# Designing a nanobody against an archaeal cyclophilin TM1367-like protein

The target is a cyclophilin TM1367-like domain-containing protein from Archaea.

Target sequence: MRTMRIRITVEGKGHATGELDDRNPESARRIYDSLPIEGRALLWMEEVYFDIPLDLDYENPSDSASPGDISYWPPGYALCIFFGSTQPYSPVNHIGRITKNLELFFSVDEGDRIIIEREE

Starting nanobody, numbered sequentially along the chain: DVQLVESGGGLVQPGGSLRLSCAASGDISGIQAVGWYRQAPGKQRELVATIFDDGRTNYADSVKGRFTISRDNAKNTVYLQMNSLRPEDTAVYYCNANALTSDGFHRSYWGQGTLVTVSS

Modelled complex:
Amino acid sequence: MRTMRIRITVEGKGHATGELDDRNPESARRIYDSLPIEGRALLWMEEVYFDIPLDLDYENPSDSASPGDISYWPPGYALCIFFGSTQPYSPVNHIGRITKNLELFFSVDEGDRIIIEREE
Amino acid sequence: DVQLVESGGGLVQPGGSLRLSCAASGDISGIQAVGWYRQAPGKQRELVATIFDDGRTNYADSVKGRFTISRDNAKNTVYLQMNSLRPEDTAVYYCNANALTSDGFHRSYWGQGTLVTVSS
């Protein structure tokens, strides 16, 4: 699979780079094809999430996460970015990883505008 | 509404042990996760341990094998047993509860913190 690079901007605070992978390839492809996506940050421990306009089912779900995981959480229709040692409350479809500037997400407040777009 | 009271902090020598307690009261039936965070002066707050409502636990790499989170449901109290303490563990430790309210929102509750100083 060719690398699908993305840029994640926290408006007024900076941007990070991510790469989608093949752990959940249909989910990753559907999300990539829907970019750009934006939303307002919600925080759950050391995880940023927000709902996106996609209704995806569980594919190859995981009960665990590592710092840098980018995931889709079906119950909340949500894109998730794990930036610390937090584990998901319930299973997620991992779709990629933050590859540059993961530290940005420690500065995110609830309500911050998050923009995700393709990066070439 | 949830109220959290931490206790058990203090001054301890390197290699020593402390047990922190987080006593919860109020409408605690919806708590999905309780975490211990710490914040050293001039540093970002970091999550060090989590216990979920189903009993799963998780730890930051910096404390794995030294810290243990546990829960006593009869007392509505979450504990953090801290062993083999190091000077870099010096911080204010905060208990954090994450609940789903009856209207479906996640709510986060914080204690006032308890200071742990590890110094020779």

Every structure and binding effect described here is computed, not measured.

## CDR2, CDR3 and the target's Trp44 and Tyr89

Is it true that Asp53Gly, Arg56Thr, Asn58Leu and Asn98Tyr together favor binding? No, they are predicted to disfavor it strongly. In the starting binder's CDR2, Asp53 hydrogen-bonds to the target's Tyr89, Arg56 to the backbone of Pro88 and Tyr89, and Asn58 to the backbone of Ser85. CDR3's Asn98 rests on the target's Trp44. The candidate has no reliable pose, but shortening or removing so many polar side chains plausibly loosens the hold on the target's 85–89 loop.

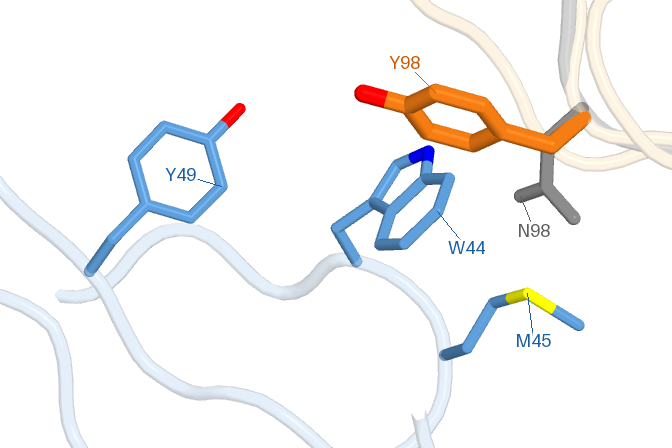
Asn98Tyr laid onto the earlier pose, with the old side chain gray, the new one orange, and the target's Trp44, Met45 and Tyr49 blue. In every panel, a dashed line is a polar contact in that particular model; the description keeps to bonds found in a majority of the models.

Do Asn98Gln and Ser108Gln, both in CDR3, make the binder bind better? Yes, predicted binding goes up. Gln98, one methylene longer than asparagine, keeps the target's Trp44 and also reaches Met45. Gln108 grazes the target's Leu43 and Glu110, where serine had no lasting contact. The binder's Gln32 also picks up Trp44, and its Phe52 picks up Tyr89. Extra reach may be what helps, and both substitutions carry forward.

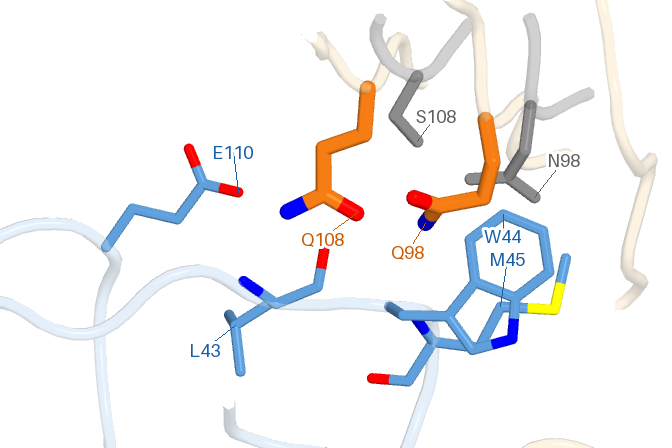
Asn98Gln and Ser108Gln beside the target's Leu43, Trp44, Met45 and Glu110.

What do Gln32Ala and Phe52Tyr do to target engagement? It is predicted to be weaker than in the best design so far. CDR1's Ala32 still touches the target's Trp44 and Tyr89. In CDR2, Tyr52 trades Tyr89 for Met45 and hydrogen-bonds to the backbone of Gln87. The binder's Leu100 gains Tyr89, but its framework loses contacts with the target's Met45, Glu46 and Phe106, which may offset those gains.

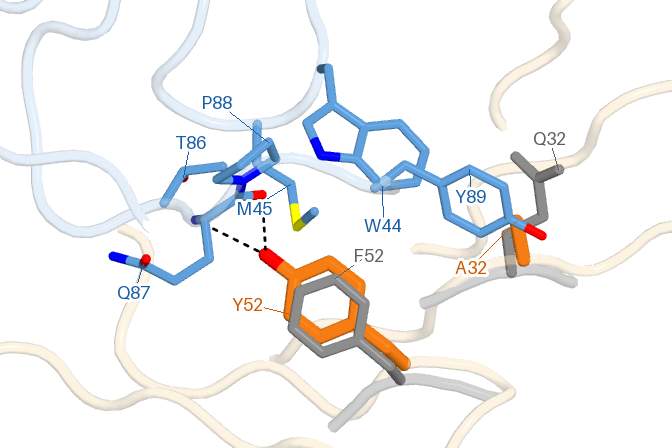
Phe52Tyr and Gln32Ala with the target's Trp44, Met45, Gln87 and Tyr89.

Do Phe52Tyr and His106Phe compromise recognition of the target? Yes, modelled recognition suffers. Tyr52 again bonds to the target's Gln87 backbone and lets go of Tyr89. In CDR3, histidine's hydrogen bond to the target's Tyr49 gives way to one from the Phe106 backbone, while the new ring lies against Trp44 and Tyr89. These reasonable-looking contacts do not explain the decline.

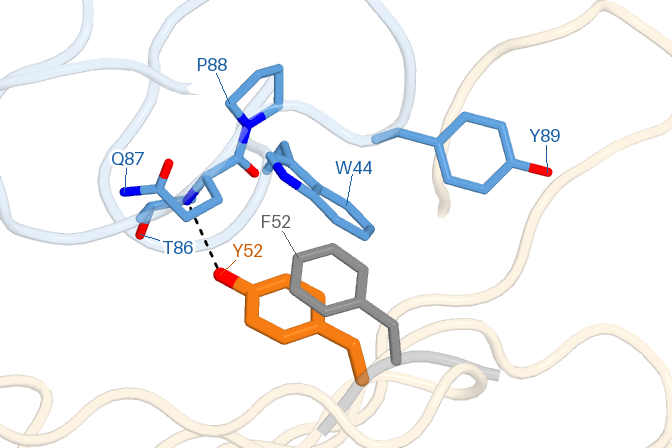
Phe52Tyr near the target's Trp44, Gln87, Pro88 and Tyr89.

Say we engineer in Gln32Lys, Asp53Asn, Gln98Glu and Gln108Phe: gain, loss or no real change? A large predicted loss, with no dependable placement of the binder. Positions 32 and 98, both against the target's Trp44, become charged, while position 53 loses its charge beside Tyr89 and a ring arrives near Leu43 and Glu110. Burying charge against a nonpolar surface could be costly, though no single substitution can be blamed.

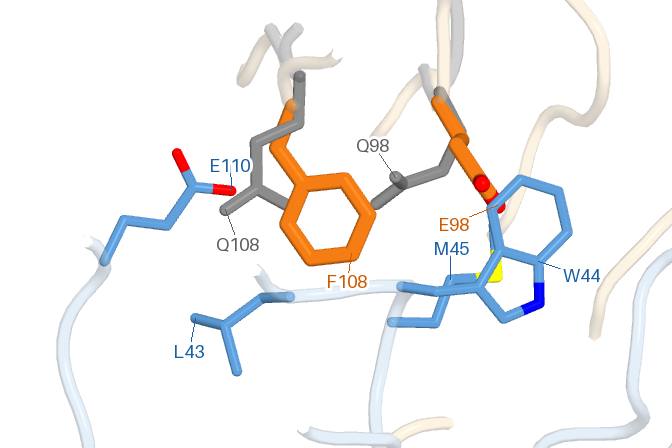
Gln108Phe and Gln98Glu laid onto the earlier pose, by the target's Leu43, Trp44, Met45 and Glu110.

Would Asn58Gln and His106Asn favor binding, relative to the best design so far? No, the prediction is much worse. The binder's Asn58 bonds to the target's Ser85 backbone and leans on Gln87, and His106 bonds to Tyr49. Both replacements can still form hydrogen bonds, yet no convincing complex emerges. Such bonds depend on distance and angle, so similar chemistry may not be enough.

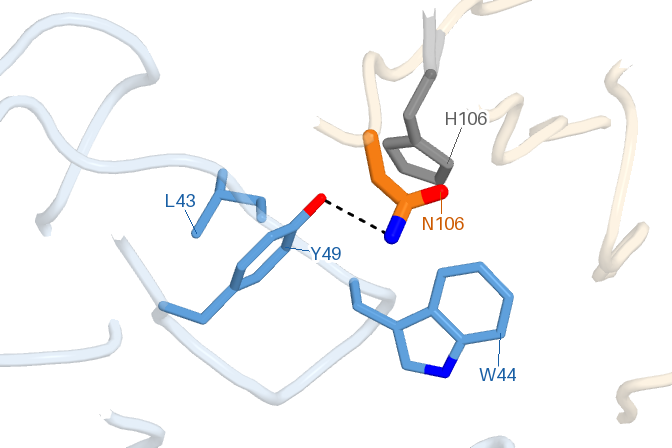
His106Asn with the target's Leu43, Trp44 and Tyr49.

## CDR3 and the surface around the target's Tyr49 and Trp73

Do Gln32Ala, Ser102Gly, Gly104Asn and His106Phe improve binding? Yes, predicted binding rises sharply, and this becomes the best design so far. Ala32 keeps the target's Trp44 and Tyr89, and position 102 stays out of regular contact. Asn104, unlike glycine, settles against the target's Trp73 and Pro75 and bonds to the Pro75 backbone. Phe106 nestles among Trp44, Trp73 and Tyr89, with a backbone bond to Tyr49, and Gln108 now bonds to Glu110.

Gln32Ala and His106Phe each appeared in a weaker candidate, so the combination seems to matter. Perhaps the changes at 102 and 104 let CDR3 fit this aromatic patch more closely.

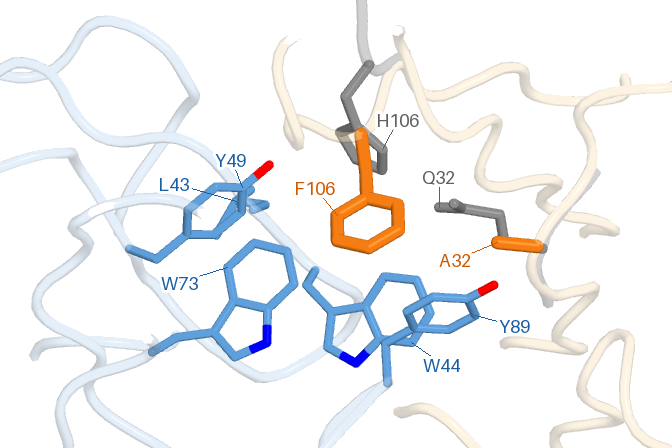
His106Phe and Gln32Ala among the target's Trp44, Tyr49, Trp73 and Tyr89.

How do Phe52Trp, Asn58His, Asn104Trp and Phe105Ser affect engagement? It is expected to be far weaker. Trp104 spreads over the target's Trp73, Pro75, Gly76 and Tyr89, swapping the Pro75 bond for one to Tyr49, and His58 adds a bond to Gln87. However, Ser105 gives up packing on Tyr49, and Trp52 leaves Tyr89. The binder's Asp53 also loses the target's Tyr89, and its Arg56 loses the Pro88 bond. The bulkier rings may gain surface by displacing well-placed neighbors.

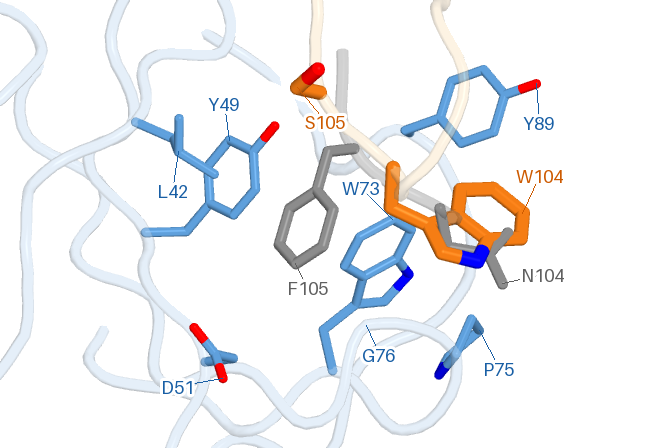
Asn104Trp and Phe105Ser with the target's Leu42, Tyr49, Trp73, Pro75 and Tyr89.

## CDR2 and the target's 85–89 loop

Is recognition compromised by Phe52Tyr, Arg56Tyr, Asn58Thr and Phe105Leu? Yes, severely in the prediction, which offers no trustworthy pose. The binder's Phe52 lies on the target's Trp44, Gln87 and Tyr89, and Phe105 on Leu42 and Tyr49. A likely problem is that tyrosine and threonine cannot reproduce the bonds Arg56 and Asn58 make to the target's loop backbone.

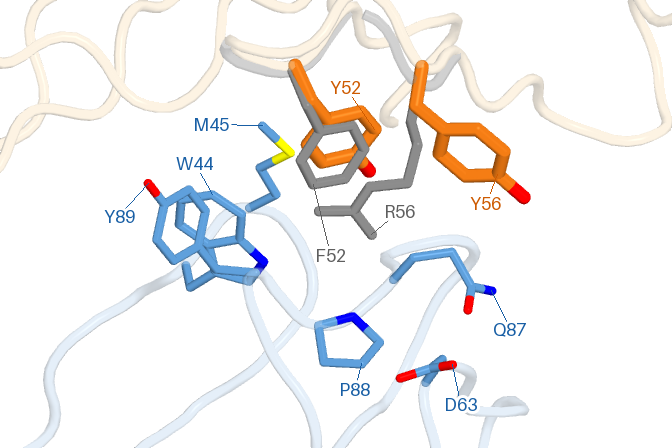
Phe52Tyr and Arg56Tyr laid onto the earlier pose, near the target's Trp44, Gln87, Pro88 and Tyr89.

If we introduce Thr50Pro, Phe52Leu, Arg56Asn and Gln108Pro, does binding gain or lose? It loses in the model. Pro50 touches the target's Met45 as threonine did, but Leu52 reaches only Met45, abandoning Trp44, Gln87 and Tyr89. Asn56 makes no persistent contact, and Pro108 touches Glu110 without bonding to it. Some framework contacts fade too. The shorter side chains at 52 and 56 apparently cannot span the gap to the target's loop.

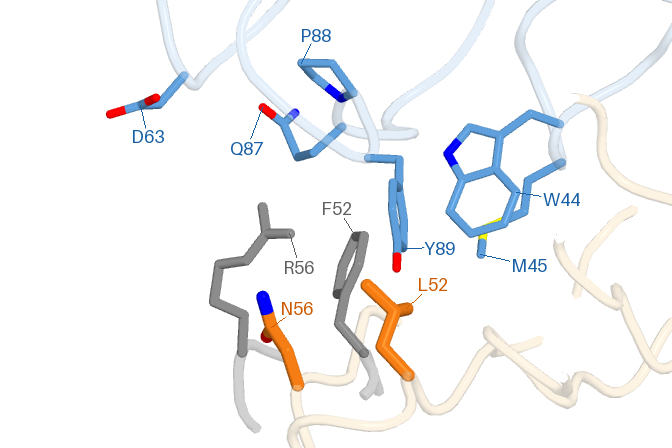
Phe52Leu and Arg56Asn with the target's Trp44, Met45, Gln87, Pro88 and Tyr89.

## CDR3 and CDR2 around the target's Trp44

Is it true that Phe106Met and Gln108Tyr favor binding? No, the computed effect is strongly unfavorable. Met106 touches the target's Trp44 and Tyr49 but loses Trp73, Tyr89 and the backbone bond. Tyr108 packs against Leu43 and Glu110, exchanging the Glu110 bond for one to the Leu43 backbone. The binder's Phe52 and Asn104 also slip off the target's Tyr89 and Pro75, respectively. A flexible methionine probably fills this aromatic cluster less well than a flat ring.

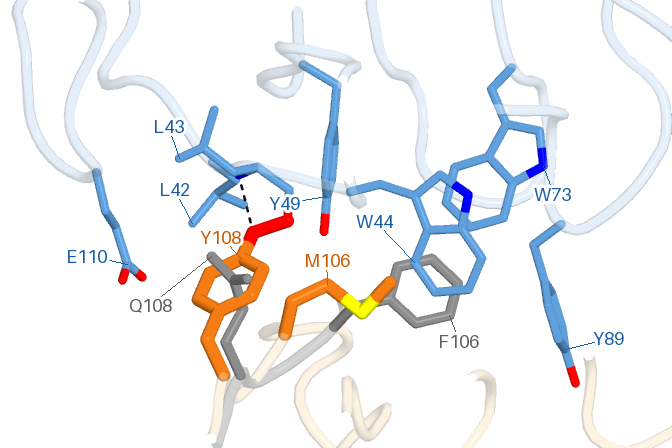
Phe106Met and Gln108Tyr beside the target's Leu43, Trp44, Tyr49, Trp73, Tyr89 and Glu110.

Does the binder do better with Phe52Tyr and Phe105Lys? Yes, modelled binding increases, making this the best design so far. Tyr52 keeps the target's Trp44 and Gln87, trades Tyr89 for Met45, and bonds to the Gln87 backbone. Lys105 retains Leu42 but leaves Tyr49. The binder's Ala33 gains Met45, while its Tyr37, Leu47 and Asn58 each give up some contact.

Tyr52 made the same bond in weaker candidates, so that alone cannot explain the gain. The remodelled CDR3 or the lysine may be what makes the difference.

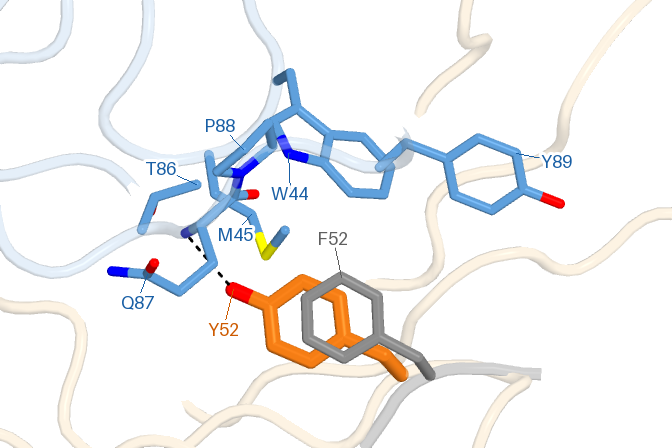
Phe52Tyr with the target's Trp44, Met45, Gln87 and Tyr89.

What follows for engagement from Ala32Asn, Tyr52Phe, Arg56Asn and Asn104Arg? It is predicted to be much weaker, and the binder's position becomes uncertain. These substitutions alter the side chains that bond to the target's backbone at Gln87, Pro88, Tyr89 and Pro75, and put a polar group where Ala32 meets Trp44. Disturbing anchors in both CDR2 and CDR3 is a plausible cause.

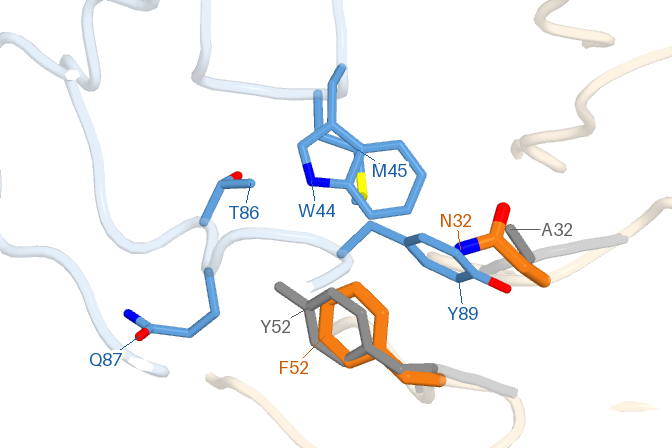
Tyr52Phe and Ala32Asn laid onto the earlier pose, by the target's Trp44, Met45, Gln87 and Tyr89.

Do Arg56Gly and Phe106Ile compromise recognition? Yes, predicted recognition falls steeply, and no clear pose remains. Glycine has no side chain to replace arginine's bonds to the target's Pro88 and Tyr89. Isoleucine is hydrophobic, but its branched shape may fit poorly where the binder's Phe106 meets the target's Trp44, Tyr49, Trp73 and Tyr89.

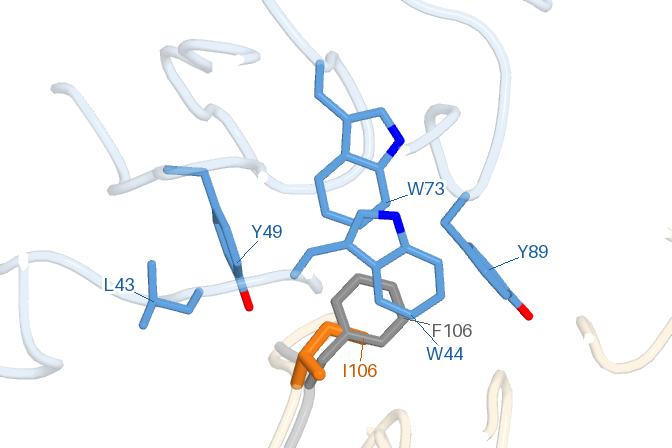
Phe106Ile among the target's Trp44, Tyr49, Trp73 and Tyr89.

Suppose we make Tyr52Val, Tyr59Asn, Phe106Met and Gln108Val: gain, loss or neither? A large computed loss, without a credible complex. The binder's Tyr59 only brushes the target's Ser85, so its replacement seems the least likely cause. The others remove both rings that sit on the target's Trp44 from positions 52 and 106, along with the amide that bonds to Glu110.

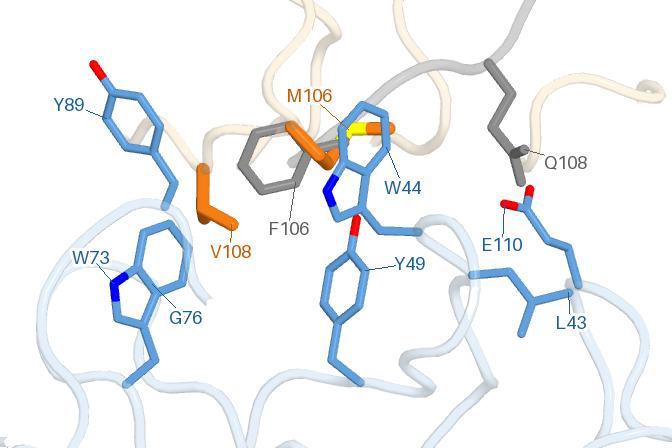
Phe106Met and Gln108Val near the target's Trp44, Tyr49, Trp73, Tyr89 and Glu110.

Would Tyr52Thr, Arg56Tyr, Phe106Leu and Gln108Phe favor binding? No, they are expected to disfavor it heavily, and the pose is unresolved. Rings leave positions 52 and 106, beside the target's Trp44, and arrive at 56 and 108, which had hydrogen-bonded to the Pro88–Tyr89 backbone and Glu110. This suggests that aromatic side chains need the right location to be useful.

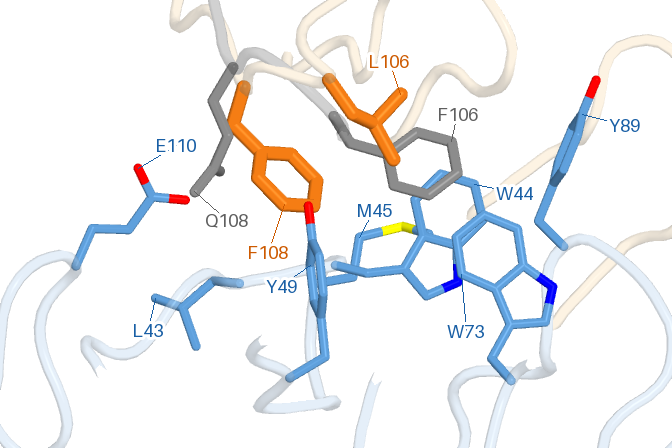
Phe106Leu and Gln108Phe laid onto the earlier pose, with the target's Trp44, Tyr49, Trp73, Tyr89 and Glu110.

Do Gln98Asn and Phe106His, which restore two starting residues, make the binder bind better? No, predicted binding is far worse. Asn98 keeps the target's Trp44 but falls short of Met45. His106 touches Trp44 and bonds to the Leu43 backbone, but loses Tyr49, Trp73 and Tyr89. The binder's Leu100 gains Trp44 as its Lys105 loses Leu42. The smaller, more polar pair seems to leave this hydrophobic surface underfilled.

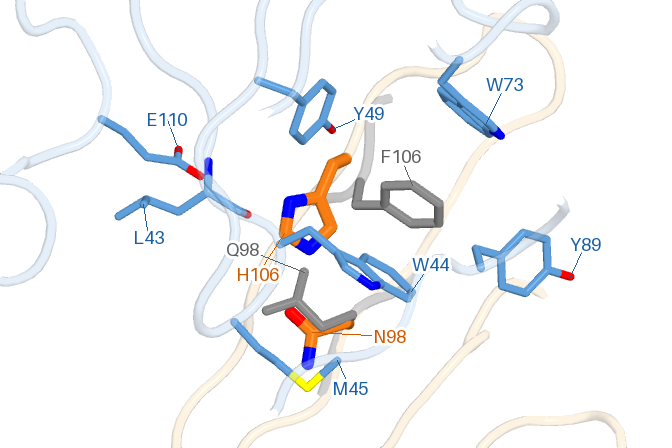
Phe106His and Gln98Asn with the target's Leu43, Trp44, Met45, Tyr49, Trp73 and Tyr89.

## What this target wants from a binder

The best design overall carries Gln32Ala, Phe52Tyr, Asn98Gln, Ser102Gly, Gly104Asn, Phe105Lys, His106Phe and Ser108Gln. It is predicted to bind far better than the start, with a confidently modelled interface.

Final sequence: DVQLVESGGGLVQPGGSLRLSCAASGDISGIAAVGWYRQAPGKQRELVATIYDDGRTNYADSVKGRFTISRDNAKNTVYLQMNSLRPEDTAVYYCNAQALTGDNKFRQYWGQGTLVTVSS

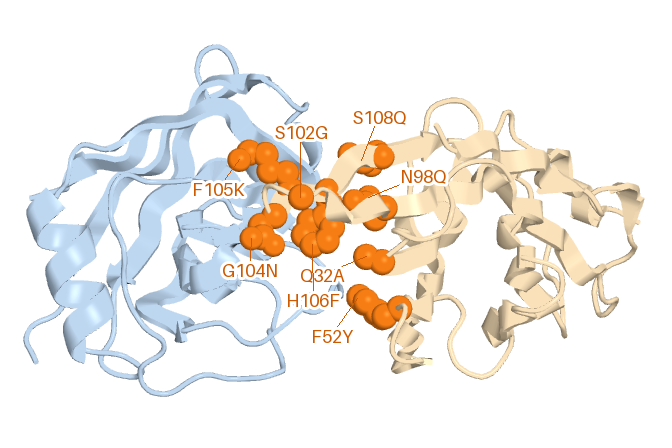
The final complex, with the target pale blue, the binder pale orange and side chains that differ from the start as orange spheres.

The predictions favor close packing around the target's Trp44, Met45 and Tyr89. The binder supplies it with small alanines at 32 and 33, an aromatic ring at 52, a glutamine long enough to reach Met45 at 98, and support from Leu47, Thr50 and Leu100. In the final CDR3, phenylalanine at 106 is preferred for the cluster of Trp44, Tyr49, Trp73 and Tyr89, while 105 accepts lysine.

Around that core, the predictions favor polar side chains of the right length. The binder's Asp53, Arg56 and Asn58 hold the target's 85–89 loop, Asn104 bonds to the Pro75 backbone, and Gln108 meets Glu110.

They disfavor replacing those polar anchors, removing the ring at 52, or exchanging Phe106 for histidine or an aliphatic side chain. Because every candidate combines substitutions, these preferences are inferences, and positions 32, 52 and 106 show that the same substitution can fare differently in different company.